The target was the CdiI C-terminal domain-containing protein from Actinomycetes.

Target sequence: MGDFQEEFHASLSFWSADDYRRSWRVAFSALADDPAATSCLVTSITDPATSNFIFCWPLYRSDETVFVQNSLIFLEELTCPFDPAVPWRSVLPRETVGEEGQPISEWTTNMTALRDFFSD

Starting minibinder: MSRRRRRVETVVVPESEEDEIIIAALEMFLAGLSEDARSVTVTLTRFTGEDGSRYVLITVRAD

Modelled complex:
Amino acid sequence: MGDFQEEFHASLSFWSADDYRRSWRVAFSALADDPAATSCLVTSITDPATSNFIFCWPLYRSDETVFVQNSLIFLEELTCPFDPAVPWRSVLPRETVGEEGQPISEWTTNMTALRDFFSD
Amino acid sequence: MSRRRRRVETVVVPESEEDEIIIAALEMFLAGLSEDARSVTVTLTRFTGEDGSRYVLITVRAD
């Protein structure tokens, strides 16, 4: 049986733990404000001025359903500079099939679960 | 005397509980960040148990 594995790895060399937590709360607020929002949880960031990639989990909201993927933001391909305060602006529209026709790995959750996770 | 502090936490969740899997992964990631570590890795591994059911193994490692 061919099981597969996803992983994400956070470096704490640029952002502290509190920076990641704050960014995630802001990302959730953007998601909560619009039933069709695209947001993202930055899972690893190093200095954008010298980095090639940012790692994130895009959050694609469709009403109360939220689709979660695992992606790279390729900084050299952005038309505008990456802005860590609004990272979801660098996230591409949702796709479920890659350029080669392969399924893209995706998880499904919902706004109730996320709201509970982010509540104080 | 230990050379390095290393924390490994593991949880197994049925694959059908996707919202719980995502929430658990987020919780374990943030908990790992609080470990005064230099990095945190979260791994999600899908597998079939001996009972034929599908599961996800969630592992966090703080280093």

Every structure and outcome below was computed by structure prediction, and none was measured in a binding experiment.

## Variant 1: E27T and L44Y

Introducing E27T and L44Y gave a predicted loss against the starting design. In the binder's second strand, Tyr44 kept its backbone hydrogen bond to the target's Glu6 but lost the contact leucine had made with Trp107, perhaps because a rigid ring fitted poorly there. In the first helix, Thr27 only grazed the target's Phe117, where glutamate had rested. The starting design remained the current lead.

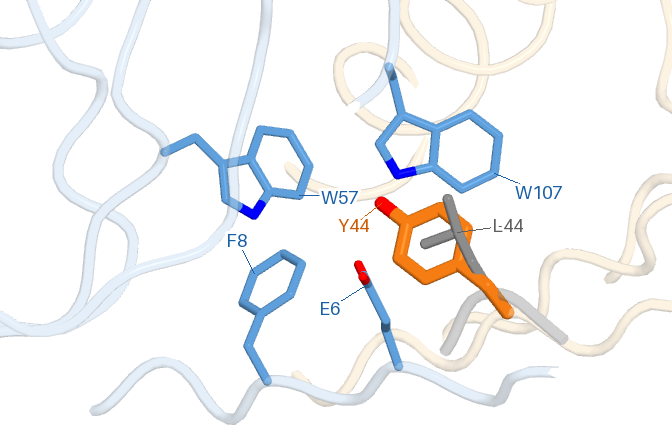
L44Y beside the target's Glu6, Phe8, Trp57 and Trp107, with the old side chain gray, the new one orange and target residues blue. Each close-up shows one of several predicted models, with close polar atoms joined by dashes; the text follows the consensus of the predictions, so the two can differ.

## Variant 2: V42Y and T43K

The strand substitutions V42Y and T43K scored below the current lead and were dropped. Tyr42 preserved valine's backbone and side-chain contacts with the target's Phe8 and also reached Trp57. Lys43 lay against the target's Gln5, as threonine had. Contact increased, if anything, so these interactions did not explain the loss.

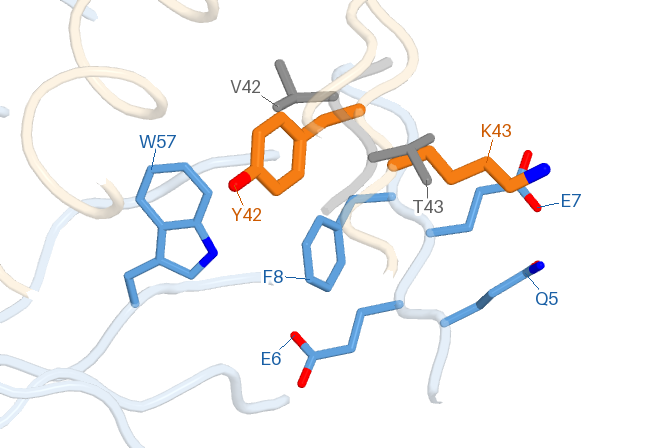
V42Y and T43K with the target's Gln5, Glu7, Phe8 and Trp57.

## Variant 3: L30I and R38S

With L30I and R38S, predicted binding was essentially unchanged, and neither was kept. In the helix, Ile30 still met the target's Trp24 but gave up Phe117 and a backbone hydrogen bond to Arg21. Ser38 paired with the backbone of the target's Leu12 just as arginine had, a bond that requires no particular side chain.

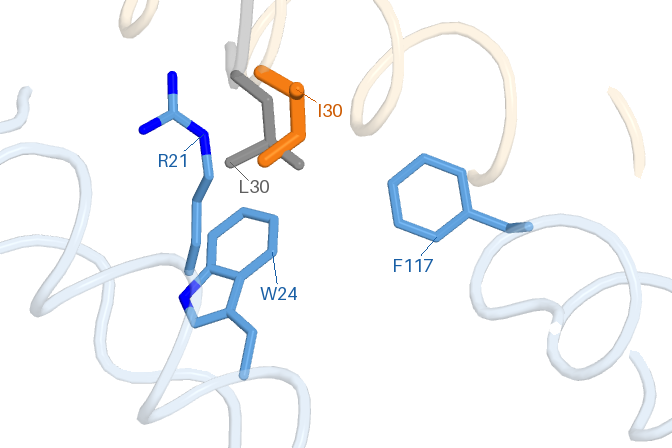
L30I next to the target's Arg21, Trp24 and Phe117.

## Variant 4: L26K and L33E

L26K with L33E scored about level with the current lead, which stayed in place. Leu26 had nestled among the target's Trp24, Leu41, Trp57 and Phe117, whereas lysine reached only Phe117. In the loop after the helix, Glu33 traded leucine's contacts with the target's Leu12, Ala17 and Tyr20 for a salt bridge to Arg21. The binder also shifted position and made new contacts, which may have offset the lost hydrophobic packing.

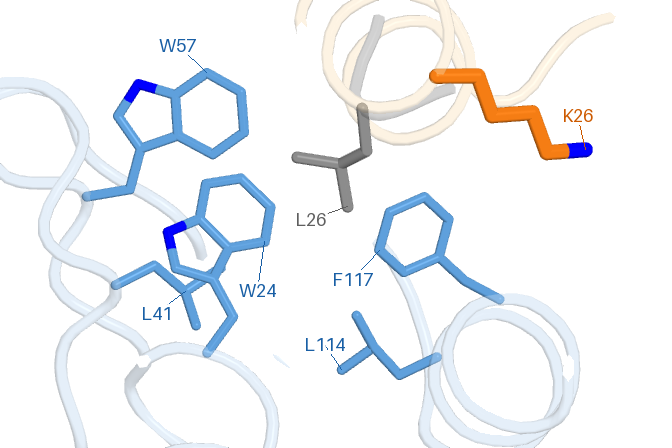
L26K among the target's Trp24, Leu41, Trp57 and Phe117.

## Variant 5: S34Y and T43H

Combining S34Y and T43H made no clear predicted difference, so both were set aside. Loop residue Ser34 had hydrogen-bonded to the target's Arg21, while tyrosine leaned on Ala17 and bonded to Asp18. On the strand, His43 touched the target's Glu7 in place of Gln5. These looked like roughly even exchanges.

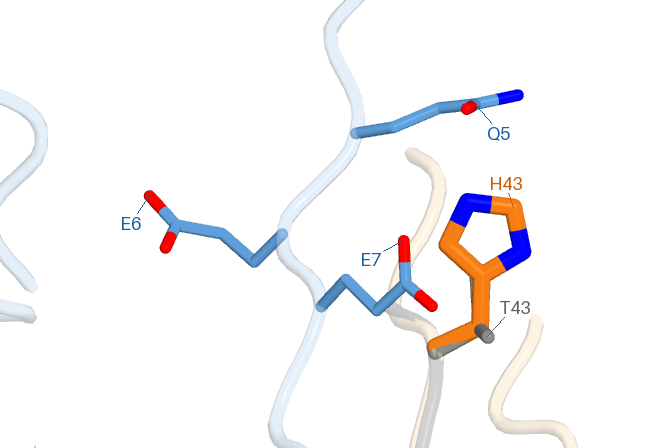
T43H alongside the target's Gln5, Glu6 and Glu7.

## Variant 6: D19T and S34T

D19T and S34T brought a predicted gain, and this variant became the current lead. Early in the helix, Asp19 had simply rested against the target's Thr109, but threonine formed a hydrogen bond with it. Thr34 lost serine's bond to the target's Arg21, although the backbone of the binder's Leu33 picked one up. The binder's Glu18 also gained contact with the target's Trp107. The Thr109 bond was a plausible contributor, but neither substitution was tested alone.

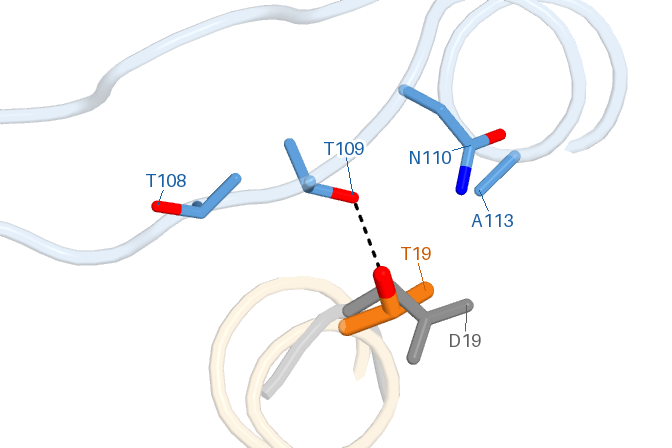
D19T near the target's Thr108, Thr109, Asn110 and Ala113.

## Variant 7: L26M and G32A

The helix substitutions L26M and G32A were predicted to strengthen binding, and both were carried forward. Flexible Met26 retained the target's Trp24, Leu41 and Phe117, let go of Trp57, and extended to Leu114 and Phe118. Neither glycine nor alanine at position 32 made lasting contact with the target. Alanine generally stabilizes a helix better than glycine does, so it may have helped indirectly.

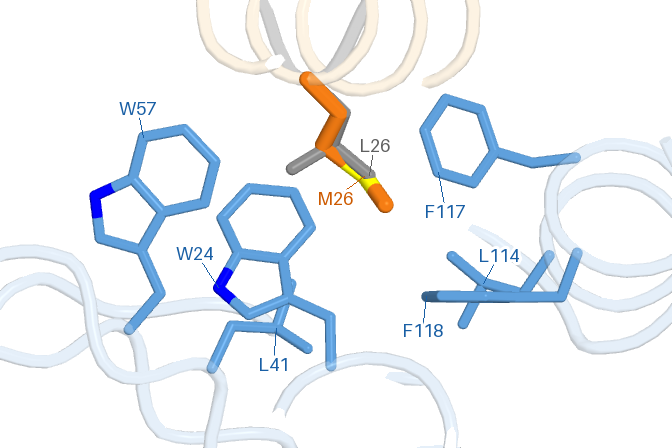
L26M surrounded by the target's Trp24, Leu41, Leu114, Phe117 and Phe118.

## Variant 8: I23Y and E27M

Predicted binding held steady with I23Y and E27M, and the current lead was retained. Like isoleucine, Tyr23 lay against the target's Ala113 and Phe117, and it added a hydrogen bond to Asp116. Met27, one helical turn along, only brushed Phe117. The binder's Thr19 also lost its bond to the target's Thr109, possibly cancelling any benefit from tyrosine.

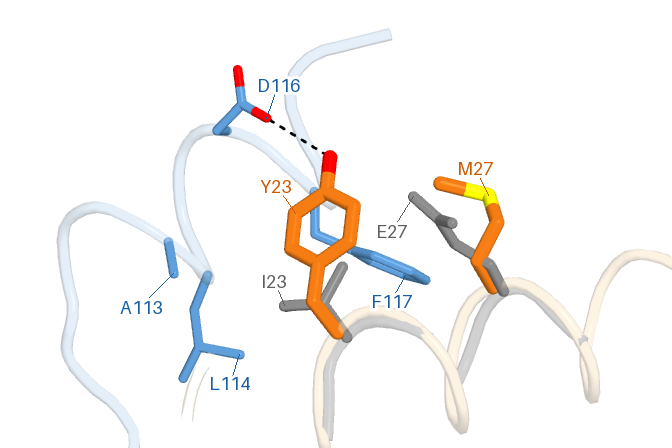
I23Y and E27M facing the target's Ala113, Asp116 and Phe117.

## Variant 9: R38M and V40M

Two strand methionines, R38M and V40M, produced a predicted loss and were discarded. Met40 kept its backbone bond to the target's Ala10 and added side-chain contact there. Met38, however, no longer paired with the backbone of the target's Leu12. Since serine had preserved that bond, the likelier problem was a disturbed end of the strand, rather than the absence of arginine itself.

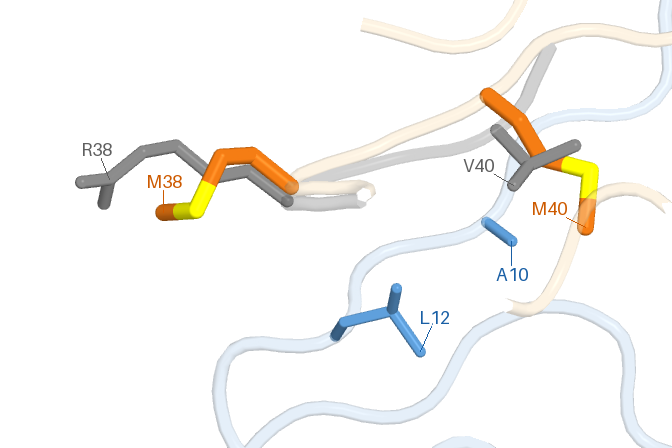
V40M and R38M opposite the target's Ala10 and Leu12.

## Variant 10: E27A and R54L

E27A and R54L scored much the same as the current lead and were not adopted. Ala27 had little contact left with the target's Phe117. In the binder's third strand, Arg54 had only skimmed the target's Met1, Gly2 and Asp3, and leucine found no stable partner. Neither original side chain appeared essential in this design.

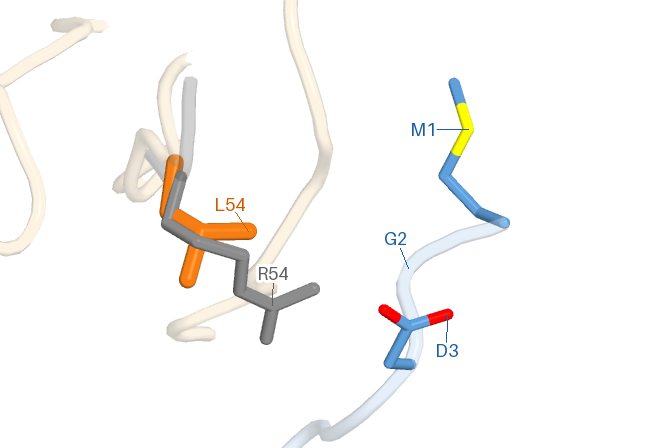
R54L near the target's Met1, Gly2 and Asp3.

## Variant 11: E18P and F29L

A large predicted loss followed E18P and F29L, leaving the current lead unchanged. Glu18 had rested on the target's Trp107 and hydrogen-bonded to the backbone of Thr108. Proline, with no polar side chain, did neither, and the binder's neighboring Thr19 lost its bond to the target's Thr109. Further along the helix, Leu29 kept the target's Trp24 but exchanged Ala10 for Thr43 and Trp57. Either the missing polar anchors or the missing aromatic ring could have been responsible.

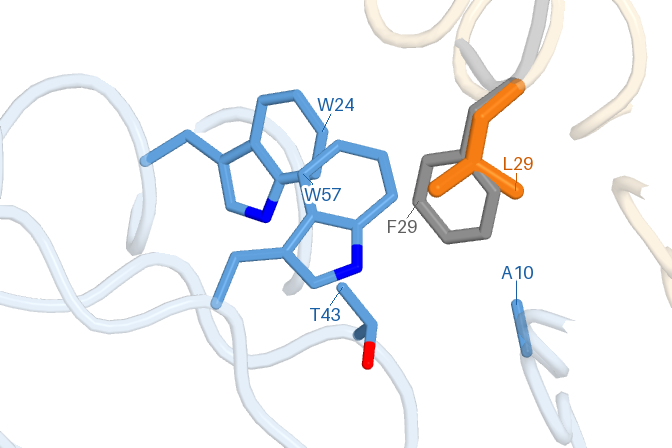
F29L with the target's Ala10, Trp24, Thr43 and Trp57.

## Variant 12: M26I and A37V

The variant carrying M26I and A37V scored above the current lead and replaced it. Ile26 held on to the target's Trp24, Leu41 and Phe117 but no longer reached Leu114 or Phe118. Around it, the binder's Ile23 and Ala25 gained contact with the target's Leu114 and Trp57, respectively. In the loop, Val37 settled against the target's Leu12, which alanine had hardly reached, and the binder's Thr43 gained a hydrogen bond to the target's Glu7. The gain may have reflected a better overall fit.

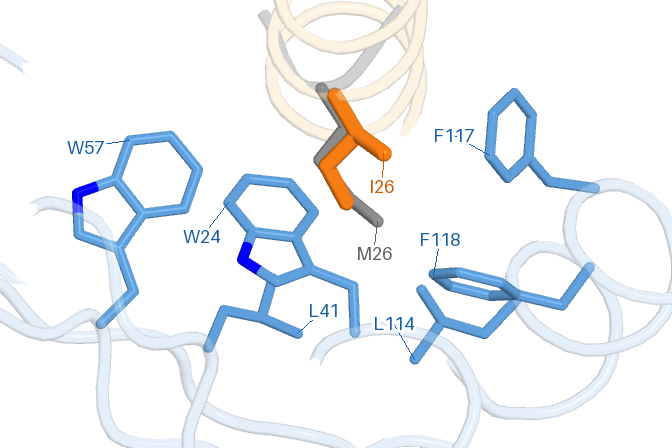
M26I among the target's Trp24, Leu41, Leu114, Phe117 and Phe118.

## Variant 13: I23Q and R54I

I23Q and R54I were predicted to weaken binding sharply and were rejected. Gln23 hydrogen-bonded to the target's Thr109 and the backbone of Ala113 but surrendered isoleucine's hydrophobic contacts with Leu114 and Phe117. The binder's Thr19 switched its bonds from the target's Thr109 and Asn110 to Thr108. Ile54 lost arginine's contacts with the target's Met1 and Gly2. Because leucine had been tolerated at position 54 in an earlier design, polar Gln23 was the stronger suspect.

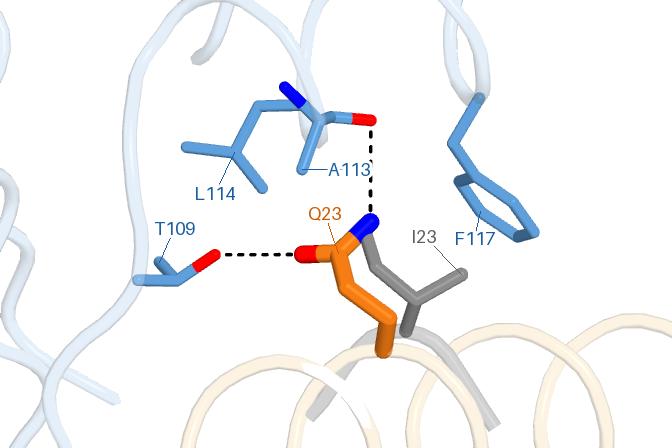
I23Q against the target's Thr109, Ala113, Leu114 and Phe117.

## Variant 14: I26V and E27I

Together, I26V and E27I scored far below the current lead, and neither was retained. The shorter Val26 still touched the target's Trp24 and Phe117 but fell short of Leu41. Ile27 kept the Phe117 contact. Nearby, the binder's Ile22 lost the target's Trp57, and its Ile23 lost Leu114 and Phe117. An underfilled pocket, or adjacent beta-branched residues straining the helix, could have loosened this face.

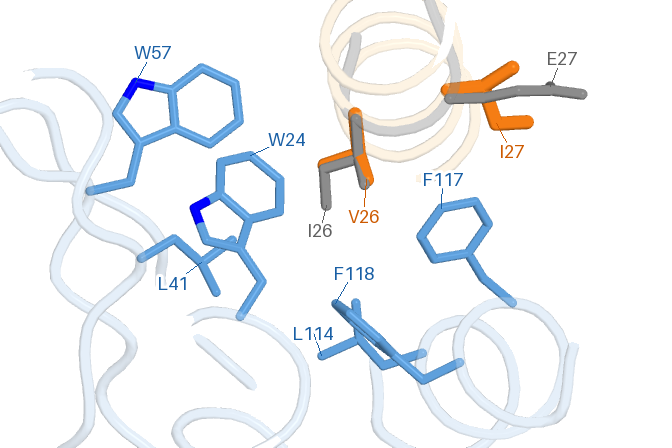
I26V and E27I beside the target's Trp24, Leu41, Leu114 and Phe117.

## Variant 15: L33K and L44E

The pairing of L33K and L44E led to a large predicted loss and was abandoned. The binder could not be placed reliably, so its new contacts were unknown. Leu33 had covered the target's Leu12, Ala17 and Tyr20, while Leu44 had sat against Glu6, Trp57 and Trp107. Glu44 may have brought an unfavorable charge close to Glu6 and the tryptophans, and Lys33 may have been repelled by the target's Arg21.

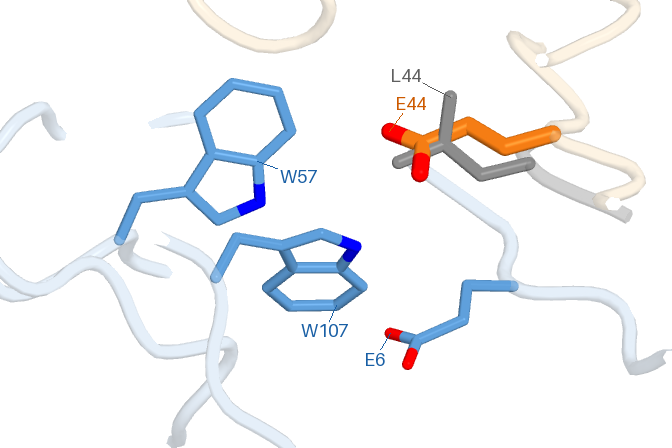
L44E with the target's Glu6, Trp57 and Trp107.

## Variant 16: I22L and F29W

I22L with F29W was predicted to weaken binding substantially, so the current lead stood. Leu22 kept the target's Val68 and Trp107 but swapped Trp57 for Thr109. Trp29 retained phenylalanine's contacts with the target's Phe8, Ala10 and Trp24 and added Thr43 and Trp57. Meanwhile, the binder's Ile23 lost the target's Ala113 and Leu114, and its Thr19 lost the bond to Asn110. The bigger ring or the altered branching may have nudged the helix out of place.

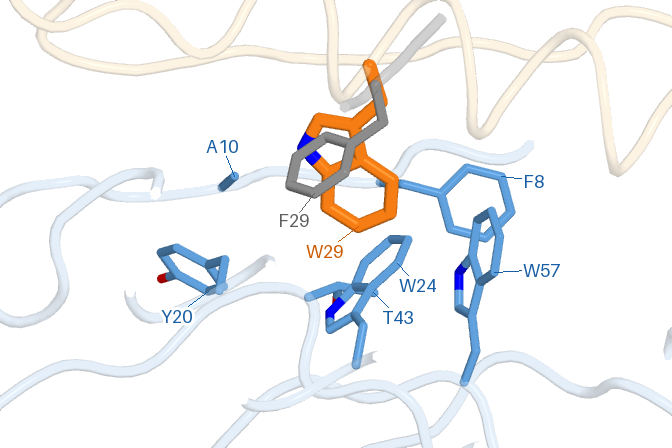
F29W amid the target's Phe8, Ala10, Trp24, Thr43 and Trp57.

## Variant 17: I26L and S39T

I26L and S39T registered a predicted loss and went no further. Leu26 made isoleucine's contacts and also reached the target's Trp57, but strand residue Thr39 lost serine's contact with the target's His9. Along the same strand, the binder's Thr43 lost its bond to the target's Glu7, and its Leu44 slipped off Glu6 and Trp57. A less snug strand may have outweighed the extra helix contact.

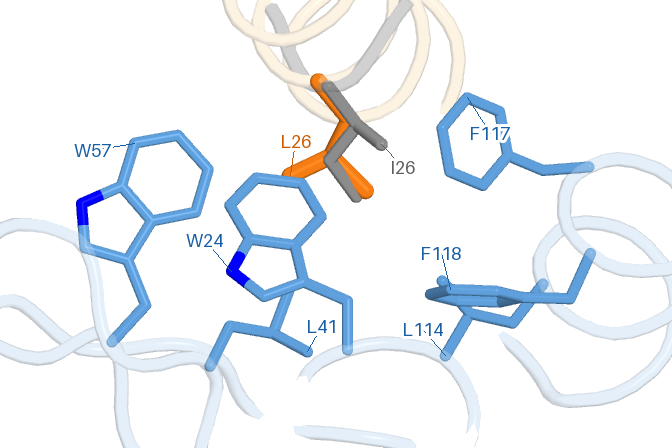
I26L among the target's Trp24, Leu41, Trp57 and Phe117.

## Variant 18: L33M and T48S

With L33M and T48S, the design scored below the current lead, and both were dropped. Met33 kept the target's Tyr20 and the backbone bond to Arg21 but lost Leu12 and Ala17. The binder's Ile22 and Ala25 also left the target's Trp57. Position 48, in the second strand, had only glancing target contact with either side chain, making the reduced packing at position 33 the more likely cause.

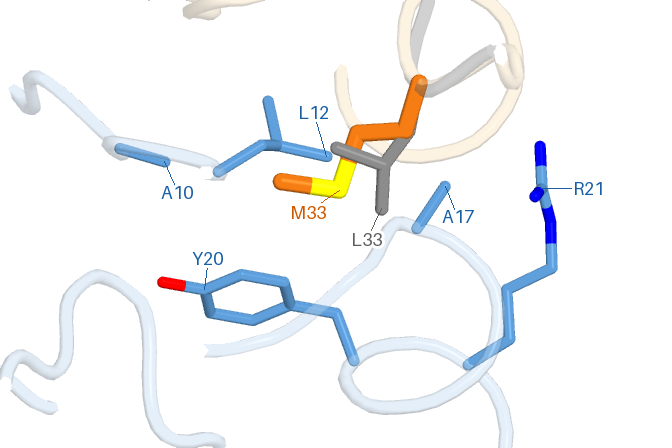
L33M near the target's Leu12, Ala17, Tyr20 and Arg21.

## What the target wants from a binder

Variant 12 was the best overall. It differed from the start by D19T, L26I, G32A, S34T and A37V, scored far above it, and had a confidently predicted interface.

Final sequence: MSRRRRRVETVVVPESEETEIIIAAIEMFLAALTEDVRSVTVTLTRFTGEDGSRYVLITVRAD

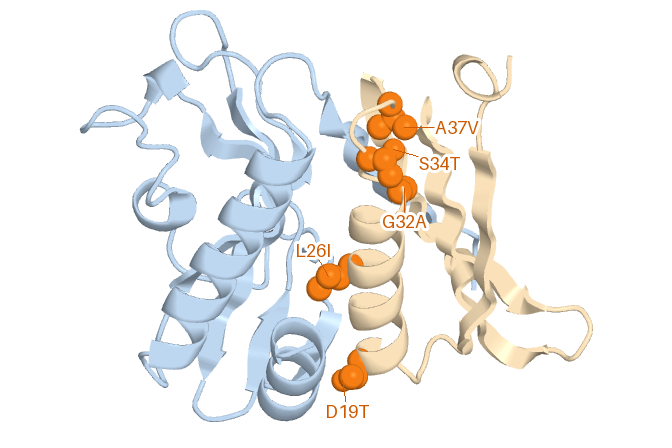
The whole final complex, with the target pale blue, the binder pale orange and the side chains that differ from the start as orange spheres.

The predictions favored a binder that paired a strand with the target's own and laid a hydrophobic helix beside it. Because substitutions came in pairs, preferences at single positions remained inferences.

On the strand, binder positions 38, 40, 42, 44 and 46 made backbone hydrogen bonds to the target's Leu12, Ala10, Phe8, Glu6 and Phe4. The favored side chains were moderate in size and nonpolar: valine at 40 and 42, and leucine at 44, against the target's Trp57 and Trp107.

On the helix, the best design used Ile22 against the target's Trp57, Val68 and Trp107, and Ile23 against Ala113, Leu114 and Phe117. The binder's Ile26, Phe29 and Leu30 gathered around the target's Trp24. Position 26 did best with isoleucine, although methionine also appeared in an improved variant. Polar Glu18 and Thr19 tied the start of the helix to the target's Thr108, Thr109 and Asn110, while the loop's Leu33 and Val37 covered the target's Leu12. Positions 27 and 34 accepted more varied side chains.

The predictions argued for avoiding proline at 18, glutamine at 23, valine at 26, leucine or tryptophan at 29, bulky replacements at 40, 42 and 44, and a negative charge at 44. Above all, they favored keeping helix and strand seated together, since extra contacts at one residue often came with losses elsewhere.